The target was RsbT antagonist protein RsbS from Thermomonosporaceae, possibly a single domain of it.

Target sequence: MDRVPVLELDGVLLASIQTELTDATVVALQEDLLDRAAATGADGVVIDVSAVEVIDSYLARVLTEITLAVRMLAARTVVAGMRPAVAVTLVEMGLDLPGVETARSPAHALEMLARR

Starting antibody Fv, with VH and VL each numbered sequentially: VH: EVQLQQPGPVLVKPGPSVKISCKASGFPRNLYVSHWVKQSHGKSLEWIGLVLTVVNKKYYNQQFKGKATLTVDTSSSTAYMDLNSLTSEDSAVYYCTRWELGSRGNWVWGTGTTVTVSS VL: QIVLTQSPALMAASPGEKVTITCSVSSSVYIRNLHWYQQKSETSPKPWIYGGNNLTSGVPVRFSGSGSGTSYSLTISSMEAEDAATYYCQQRKPFPYTFGGGTKLEIK

A model of the two together, with the target as the first chain:
Amino acid sequence: MDRVPVLELDGVLLASIQTELTDATVVALQEDLLDRAAATGADGVVIDVSAVEVIDSYLARVLTEITLAVRMLAARTVVAGMRPAVAVTLVEMGLDLPGVETARSPAHALEMLARR
Amino acid sequence: EVQLQQPGPVLVKPGPSVKISCKASGFPRNLYVSHWVKQSHGKSLEWIGLVLTVVNKKYYNQQFKGKATLTVDTSSSTAYMDLNSLTSEDSAVYYCTRWELGSRGNWVWGTGTTVTVSS
Amino acid sequence: QIVLTQSPALMAASPGEKVTITCSVSSSVYIRNLHWYQQKSETSPKPWIYGGNNLTSGVPVRFSGSGSGTSYSLTISSMEAEDAATYYCQQRKPFPYTFGGGTKLEIK
């Protein structure tokens, strides 16, 4: 089973969501991100969704759970590269990621988190 | 405002276990972090662990793994801590705390439960 | 784990005096992960300053927090009798969350 790499740079965790992820891979990513955020003292999580053109309800729910759990661990979540169609779909599903910041790119997200 | 109610003082013997409840009132929300904190007499505070309700994940201070078990019942807004294999070192005041998603700032602290383990 | 060392452990101040309590952190942390509590006898700790410099609702403006990296402080610009209490600092990143040993502040 392929795992999404979780990178750590200067107190920030970064993961890129690719197309063709299985449900098992998405669950593993959630576990890995939360365990790393909890254990390492990371202050921010960047989730790069620039490769996501269409979001299904499962990925939307897992992203929502990640952002809520990360905030409960007193960290910021920045979703990077969200396409407008994906953002609209999340709002229509009632999954408007409360307390989550958005950025146009992962580089922009890292700049936002550096302003602590 | 949310308040956290804990039982009053408990006197127990070494060896068995004790389970301490922490019930929220005042319109508590469903998404929160539940923490527990130990304060030994005349000493500082020690964080025991937490429960994330959104994914039902638990993280413990290594010093309390095997000693404390944390659970939540979200339908009743009640958190529990079970302390096992009681010794005199477990005598302390135990606080539950919570932080609710969507609220500003700070942990809400419970009233505290004094546990006294005496032979 | 991160060790927080508070200084002084015990102090007294007269009404109107400026009070400074320090919290030294064994490894650098960000100010937003550093918090302060006030605890009076026989009561639970009260959140007092969060994110190093934000006053909890109801905390008098004579209180302030500052610091960065490994050094943080809580300051009372003008001591009042009601400020006599024990003050704790806390860091909330990384695990385990840790507290300072406390500073007991008494009124003269």

All structures and changes in binding were predicted by computation, and none was confirmed by measurement.

## Mutant 1: VL Lys93 to Asn

VL Lys93, in CDR-L3, packed on target Gly41 and Ala42 and hydrogen-bonded to the backbone of Ala42, Leu73 and Ala74. After mutation to Asn, the predicted interface was far less stable than in the starting design. The complex could not be modelled confidently. Asn may have been too short and polar for this site.

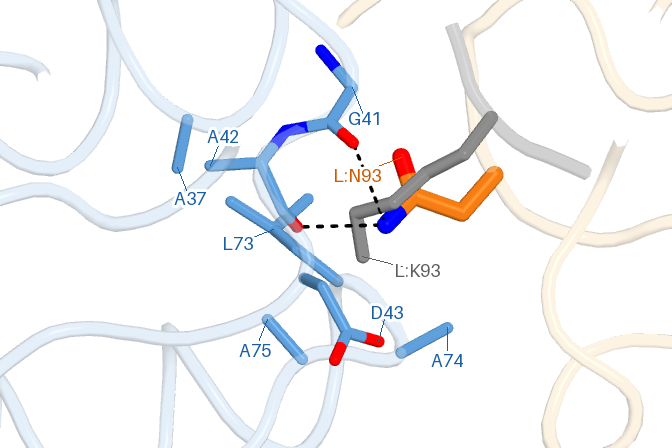
VL Lys93 (gray) to Asn (orange), with target residues in blue, including Gly41, Ala42, Leu73 and Ala74. Here and below, any dashes link polar atoms that lie close in one sampled model; the text goes by what most predictions agree on, which may be fewer bonds.

## Mutant 2: VH Leu101 to Ala

VH Leu101, in CDR-H3, lay against target Leu68, Arg71 and Met72. In the Ala mutant, predicted recognition of the target was poorer. No reliable binding mode emerged, perhaps because a methyl group could not cover this largely nonpolar helical patch.

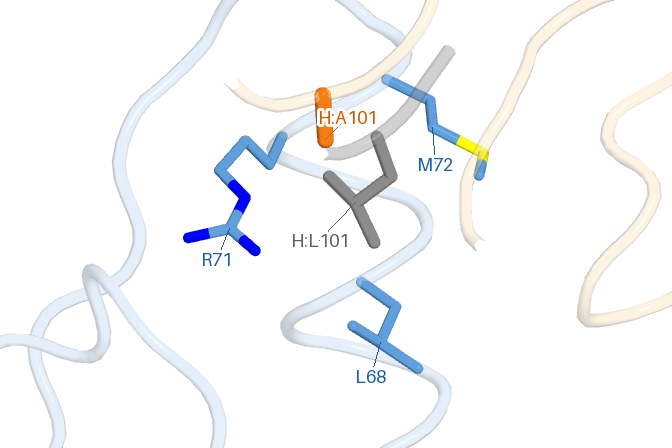
VH Leu101 to Ala, with target Leu68, Arg71 and Met72.

## Mutant 3: VH Lys57 to Gly

VH Lys57, in CDR-H2, formed salt bridges with target Glu31 and Asp35. Following mutation to Gly, the target was expected to be bound far more weakly than by the best design so far. The antibody's placement became uncertain. Gly offered no positive charge to the two carboxylates and may also have loosened the loop.

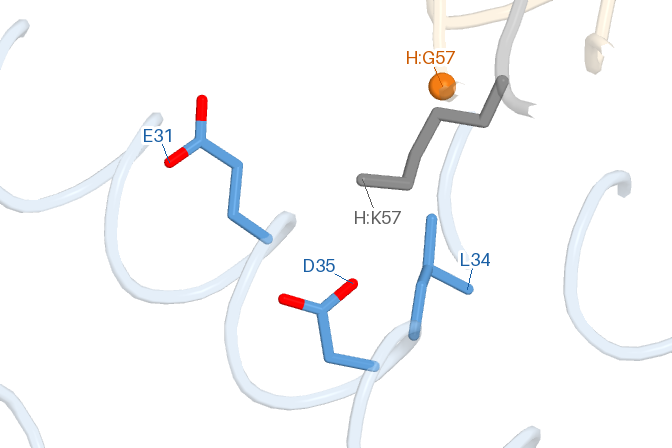
VH Lys57 to Gly, with target Glu31, Leu34 and Asp35.

## Mutant 4: VH Gly102 to Asn

VH Gly102, in CDR-H3, only grazed target Arg71. With Asn here, the modelled interface was about as stable as before, and the mutation was not kept. Asn likewise just brushed Arg71, while VL Lys93 lost its hydrogen bond to target Ala74. This peripheral position apparently had room for a small polar side chain but little use for it.

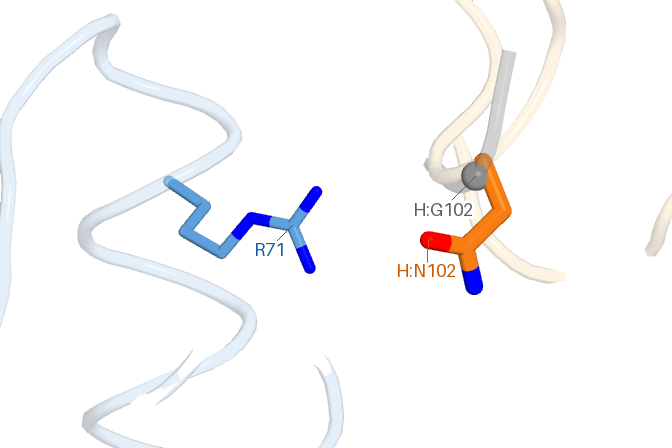
VH Gly102 to Asn, with target Arg71.

## Mutant 5: VH Leu50 to Tyr

VH Leu50, in CDR-H2, had no persistent contact with the target. In the Tyr mutant, computed recognition was much poorer. No dependable complex was obtained, and direct contacts did not explain the loss. The larger ring may have displaced neighbouring binding residues.

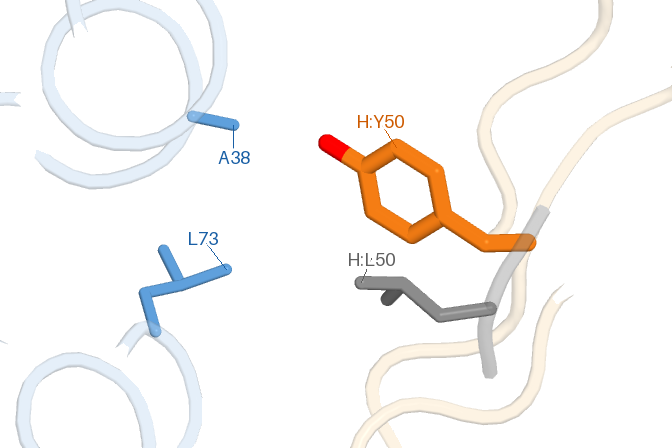
VH Leu50 to Tyr, with target Ala38 and Leu73.

## Mutant 6: VH Tyr59 to Val

VH Tyr59, in CDR-H2, hydrogen-bonded to target Asp35 and packed against Asp35 and Ala38. Following mutation to Val, predicted binding was much weaker than for the best design so far. The binding geometry was left unresolved. Val lacked both the hydroxyl and the long, flat ring that probably suited this helix surface.

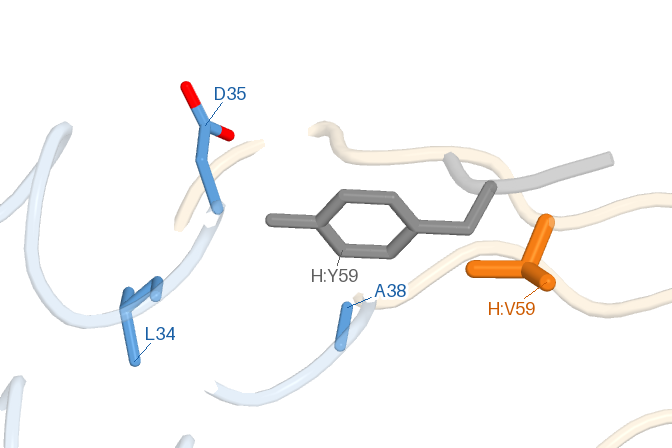
VH Tyr59 to Val, with target Leu34, Asp35 and Ala38.

## Mutant 7: VH Leu31 to Ile

VH Leu31, in CDR-H1, made only glancing contact with target Leu68 and Met72. The predicted stability of the interface was essentially unchanged by Ile, which was not carried forward.

Ile packed on Met72, VH Val55 gained target Gln30 and Ala69, and VH Leu101 reached target Pro98. However, VH Val54 lost Leu68 and Met72, and VL Lys93 lost its bond to target Ala74. These gains and losses seemed to cancel.

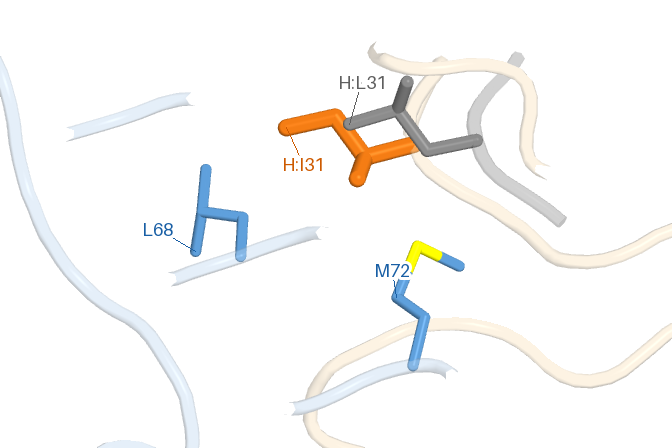
VH Leu31 to Ile, with target Leu68 and Met72.

## Mutant 8: VL Pro94 to Thr

VL Pro94, in CDR-L3, lightly touched target Ala39, Thr40 and Gly41. In the Thr mutant, modelled recognition was poorer. The complex was not predicted with confidence. Since Pro made so little contact, its contribution may have been to hold the loop in shape.

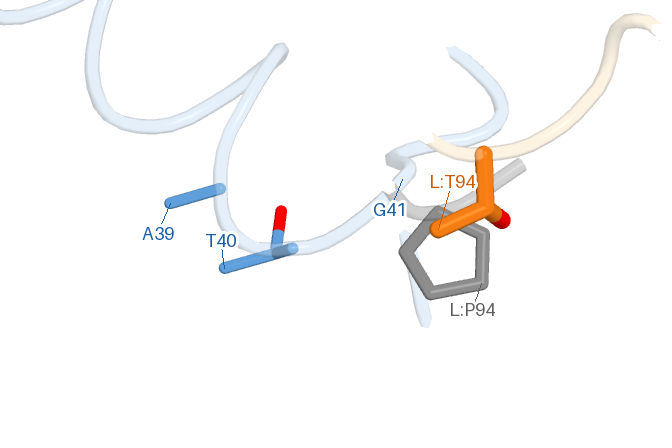
VL Pro94 to Thr, with target Ala39, Thr40 and Gly41.

## Mutant 9: VL Asn33 to Leu

VL Asn33, in CDR-L1, sat at the edge of contact with target Asp43 and Ala74. Following mutation to Leu, the target was expected to be bound far less well than by the best design so far. No convincing arrangement was found. The faint original contacts did not account for this, although a bulkier, nonpolar group may have fitted poorly near the Asp43 carboxylate.

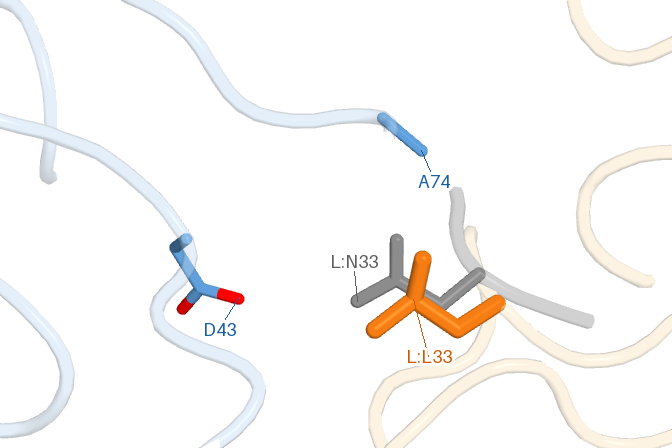
VL Asn33 to Leu, with target Asp43 and Ala74.

## Mutant 10: VH Leu101 to Phe

VH Leu101, which rested on target Leu68, Arg71 and Met72, was next changed to Phe. The interface was predicted to be less stable. Phe kept all three partners, but VH Val54 lost contact with Met72. Taken with the Ala mutant, this suggested that the patch suited a medium-sized aliphatic residue, with a ring perhaps disturbing the adjacent packing.

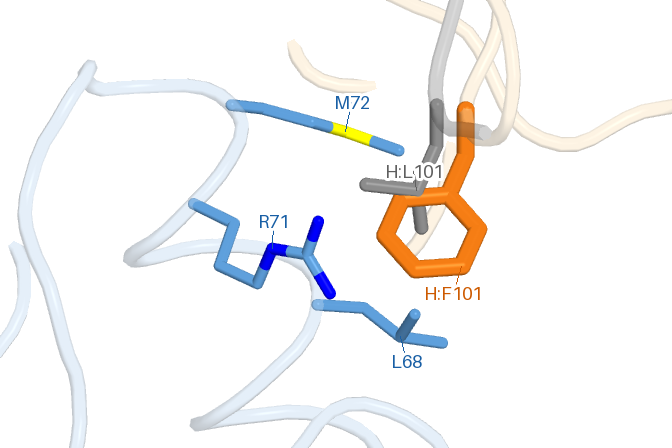
VH Leu101 to Phe, with target Leu68, Arg71 and Met72.

## Mutant 11: VL Phe95 to Trp

VL Phe95, in CDR-L3, packed on target Ala38 and Leu73. In the Trp mutant, predicted recognition was far poorer. The antibody could not be positioned reliably. The indole was probably too large for the space beside these two helical residues.

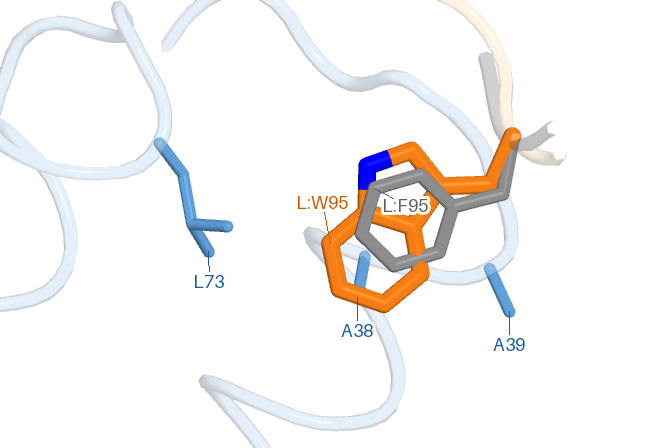
VL Phe95 to Trp, with target Ala38, Ala39 and Leu73.

## Mutant 12: VH Tyr59 to Glu

VH Tyr59, the hydrogen-bond partner of target Asp35 and a packing partner of Ala38, was changed to Glu. Computed binding fell far below that of the best design so far. The model gave no trustworthy binding mode. Like Val, Glu removed the phenolic ring, and its negative charge would probably also have been repelled by Asp35.

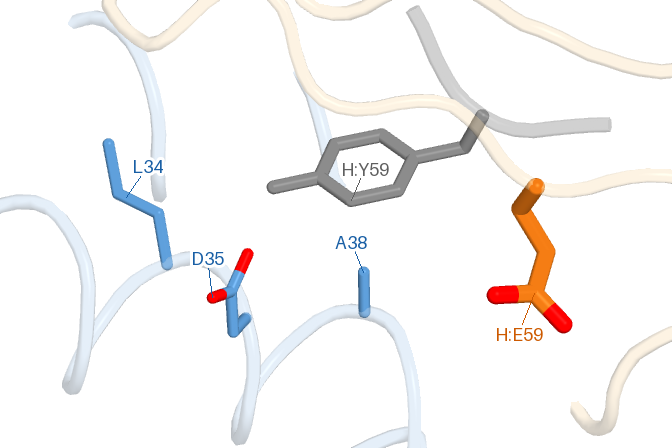
VH Tyr59 to Glu, with target Leu34, Asp35 and Ala38.

## Mutant 13: VH Val54 to Ala

VH Val54, in CDR-H2, nestled against target Glu65, Leu68, Ala69 and Met72. After mutation to Ala, the modelled interface was much less stable. No well-defined complex resulted. Removing two methyl groups plausibly left a gap along the helix.

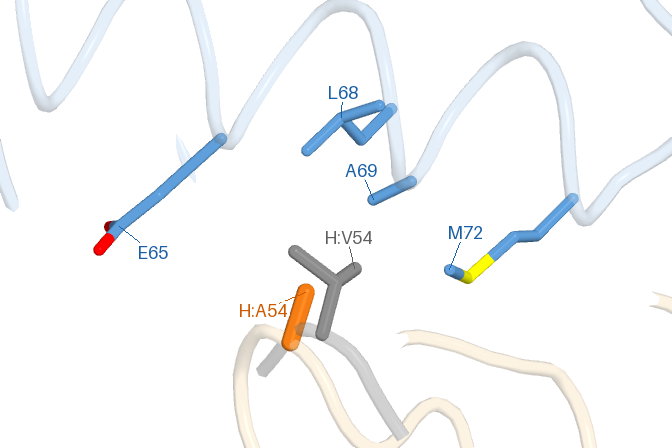
VH Val54 to Ala, with target Glu65, Leu68, Ala69 and Met72.

## Mutant 14: VL Lys93 to Met

VL Lys93, which packed on target Gly41 and Ala42 and bonded to the backbone of Ala42, Leu73 and Ala74, was changed to Met. Predicted recognition was better, and this mutant replaced the starting design as the best design so far.

Met gave up the hydrogen bonds and packed on Ala37, Ala38 and Gly41. VH Val55 gained target Gln30 and Ala69, and VH Leu101 gained Pro98, while VH Val33 lost Met72. Given the Asn result, the site seemed to favor a long, flexible side chain. Met could cover these small residues without the cost of burying a charge.

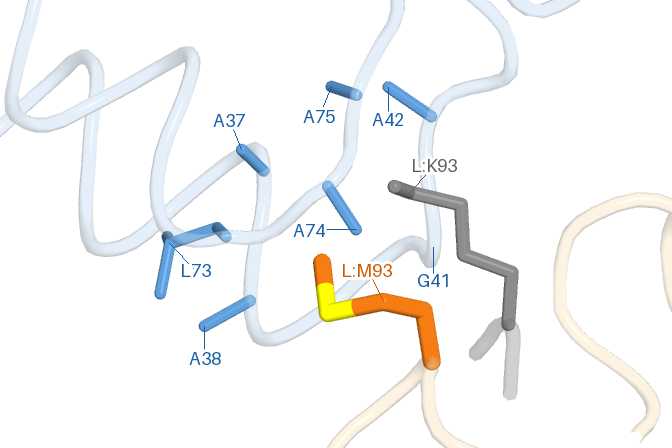
VL Lys93 to Met, with target residues including Ala37, Ala38, Gly41 and Ala42.

## Mutant 15: VH Trp99 to Asp

In the design carrying VL Met93, VH Trp99 of CDR-H3 packed on target Arg71 and Met72. Following mutation to Asp, the target was expected to be bound better than by the best design so far, and the mutation was kept.

Asp only skimmed Met72 and formed no salt bridge with Arg71. VH Val33 regained Met72 and VH Leu52 gained target Ala69, whereas VH Val54 lost Met72 and VH Leu101 lost Leu68. The contacts offered no clear explanation, though removing the bulky indole may have let the loops settle more favorably.

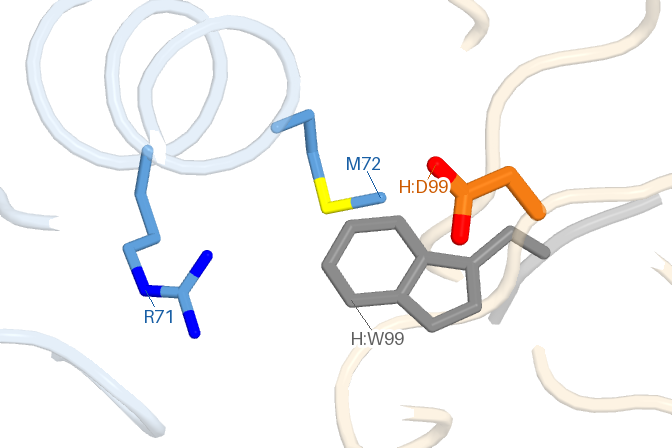
VH Trp99 to Asp, with target Arg71 and Met72.

## Mutant 16: VL Phe95 to Val

With VL Met93 and VH Asp99 in place, VL Phe95 packed on target Ala38 and shared a main-chain hydrogen bond with it. After mutation to Val, the predicted interface was more stable, and this mutant became the best design so far.

Val preserved both interactions, although VH Leu52 lost target Ala69 and VL Met93 lost Ala37. The ring was apparently dispensable in this background. A compact residue may have fitted more easily against the helix, consistent with the earlier Trp result.

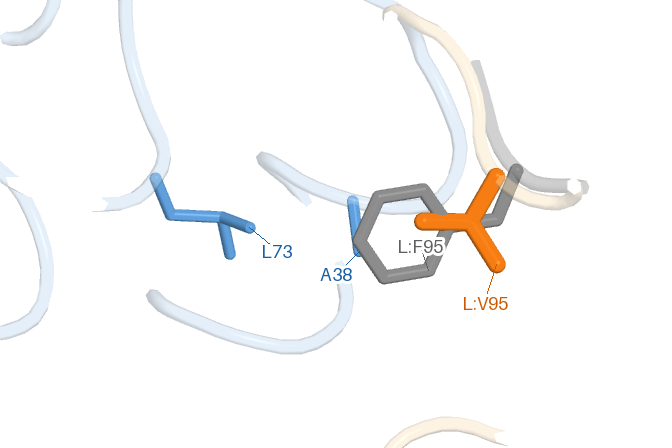
VL Phe95 to Val, with target Ala38 and Leu73.

## Final design

The best design overall combined VL Lys93 to Met, VH Trp99 to Asp and VL Phe95 to Val. Its interface was modelled confidently, and its predicted binding was far better than that of the starting design.

Final sequence: VH: EVQLQQPGPVLVKPGPSVKISCKASGFPRNLYVSHWVKQSHGKSLEWIGLVLTVVNKKYYNQQFKGKATLTVDTSSSTAYMDLNSLTSEDSAVYYCTRDELGSRGNWVWGTGTTVTVSS VL: QIVLTQSPALMAASPGEKVTITCSVSSSVYIRNLHWYQQKSETSPKPWIYGGNNLTSGVPVRFSGSGSGTSYSLTISSMEAEDAATYYCQQRMPVPYTFGGGTKLEIK

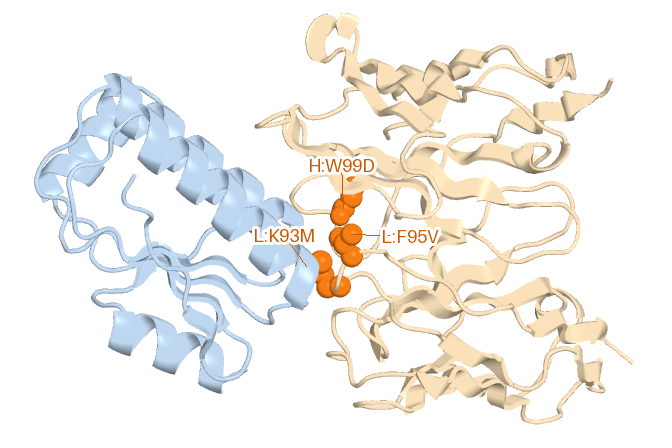
The final complex, with the target in pale blue, the antibody in pale orange and the mutated side chains as orange spheres.

## What the predictions favored

On the target helix bearing Glu31, Asp35 and Ala38, the predictions favored a positive charge at VH 57 and a hydrogen-bonding aromatic at VH 59, supplied by Lys and Tyr. On the helix from Glu65 to Leu73, they favored medium-sized aliphatic residues, notably VH Val54 and Leu101. VH Val33, Leu52 and Val55 added packing there but were not varied, nor were VL Tyr30 and Arg32, which respectively packed on and formed a salt bridge with target Asp43.

Around target Ala38 and Gly41, the preferred combination was a long, nonpolar Met at VL 93, Pro at VL 94 and a compact Val at VL 95. Asp was favored over Trp at VH 99, while VH 31 and VH 102 each tolerated the one substitution tried.

The predictions argued against shrinking VH Val54 or Leu101, removing the charge of VH Lys57, and replacing VH Tyr59 with Val or an acid. They also disfavored Asn at VL 93, Thr at VL 94, Leu at VL 33, and added aromatic bulk at VH 50, VH 101 or VL 95.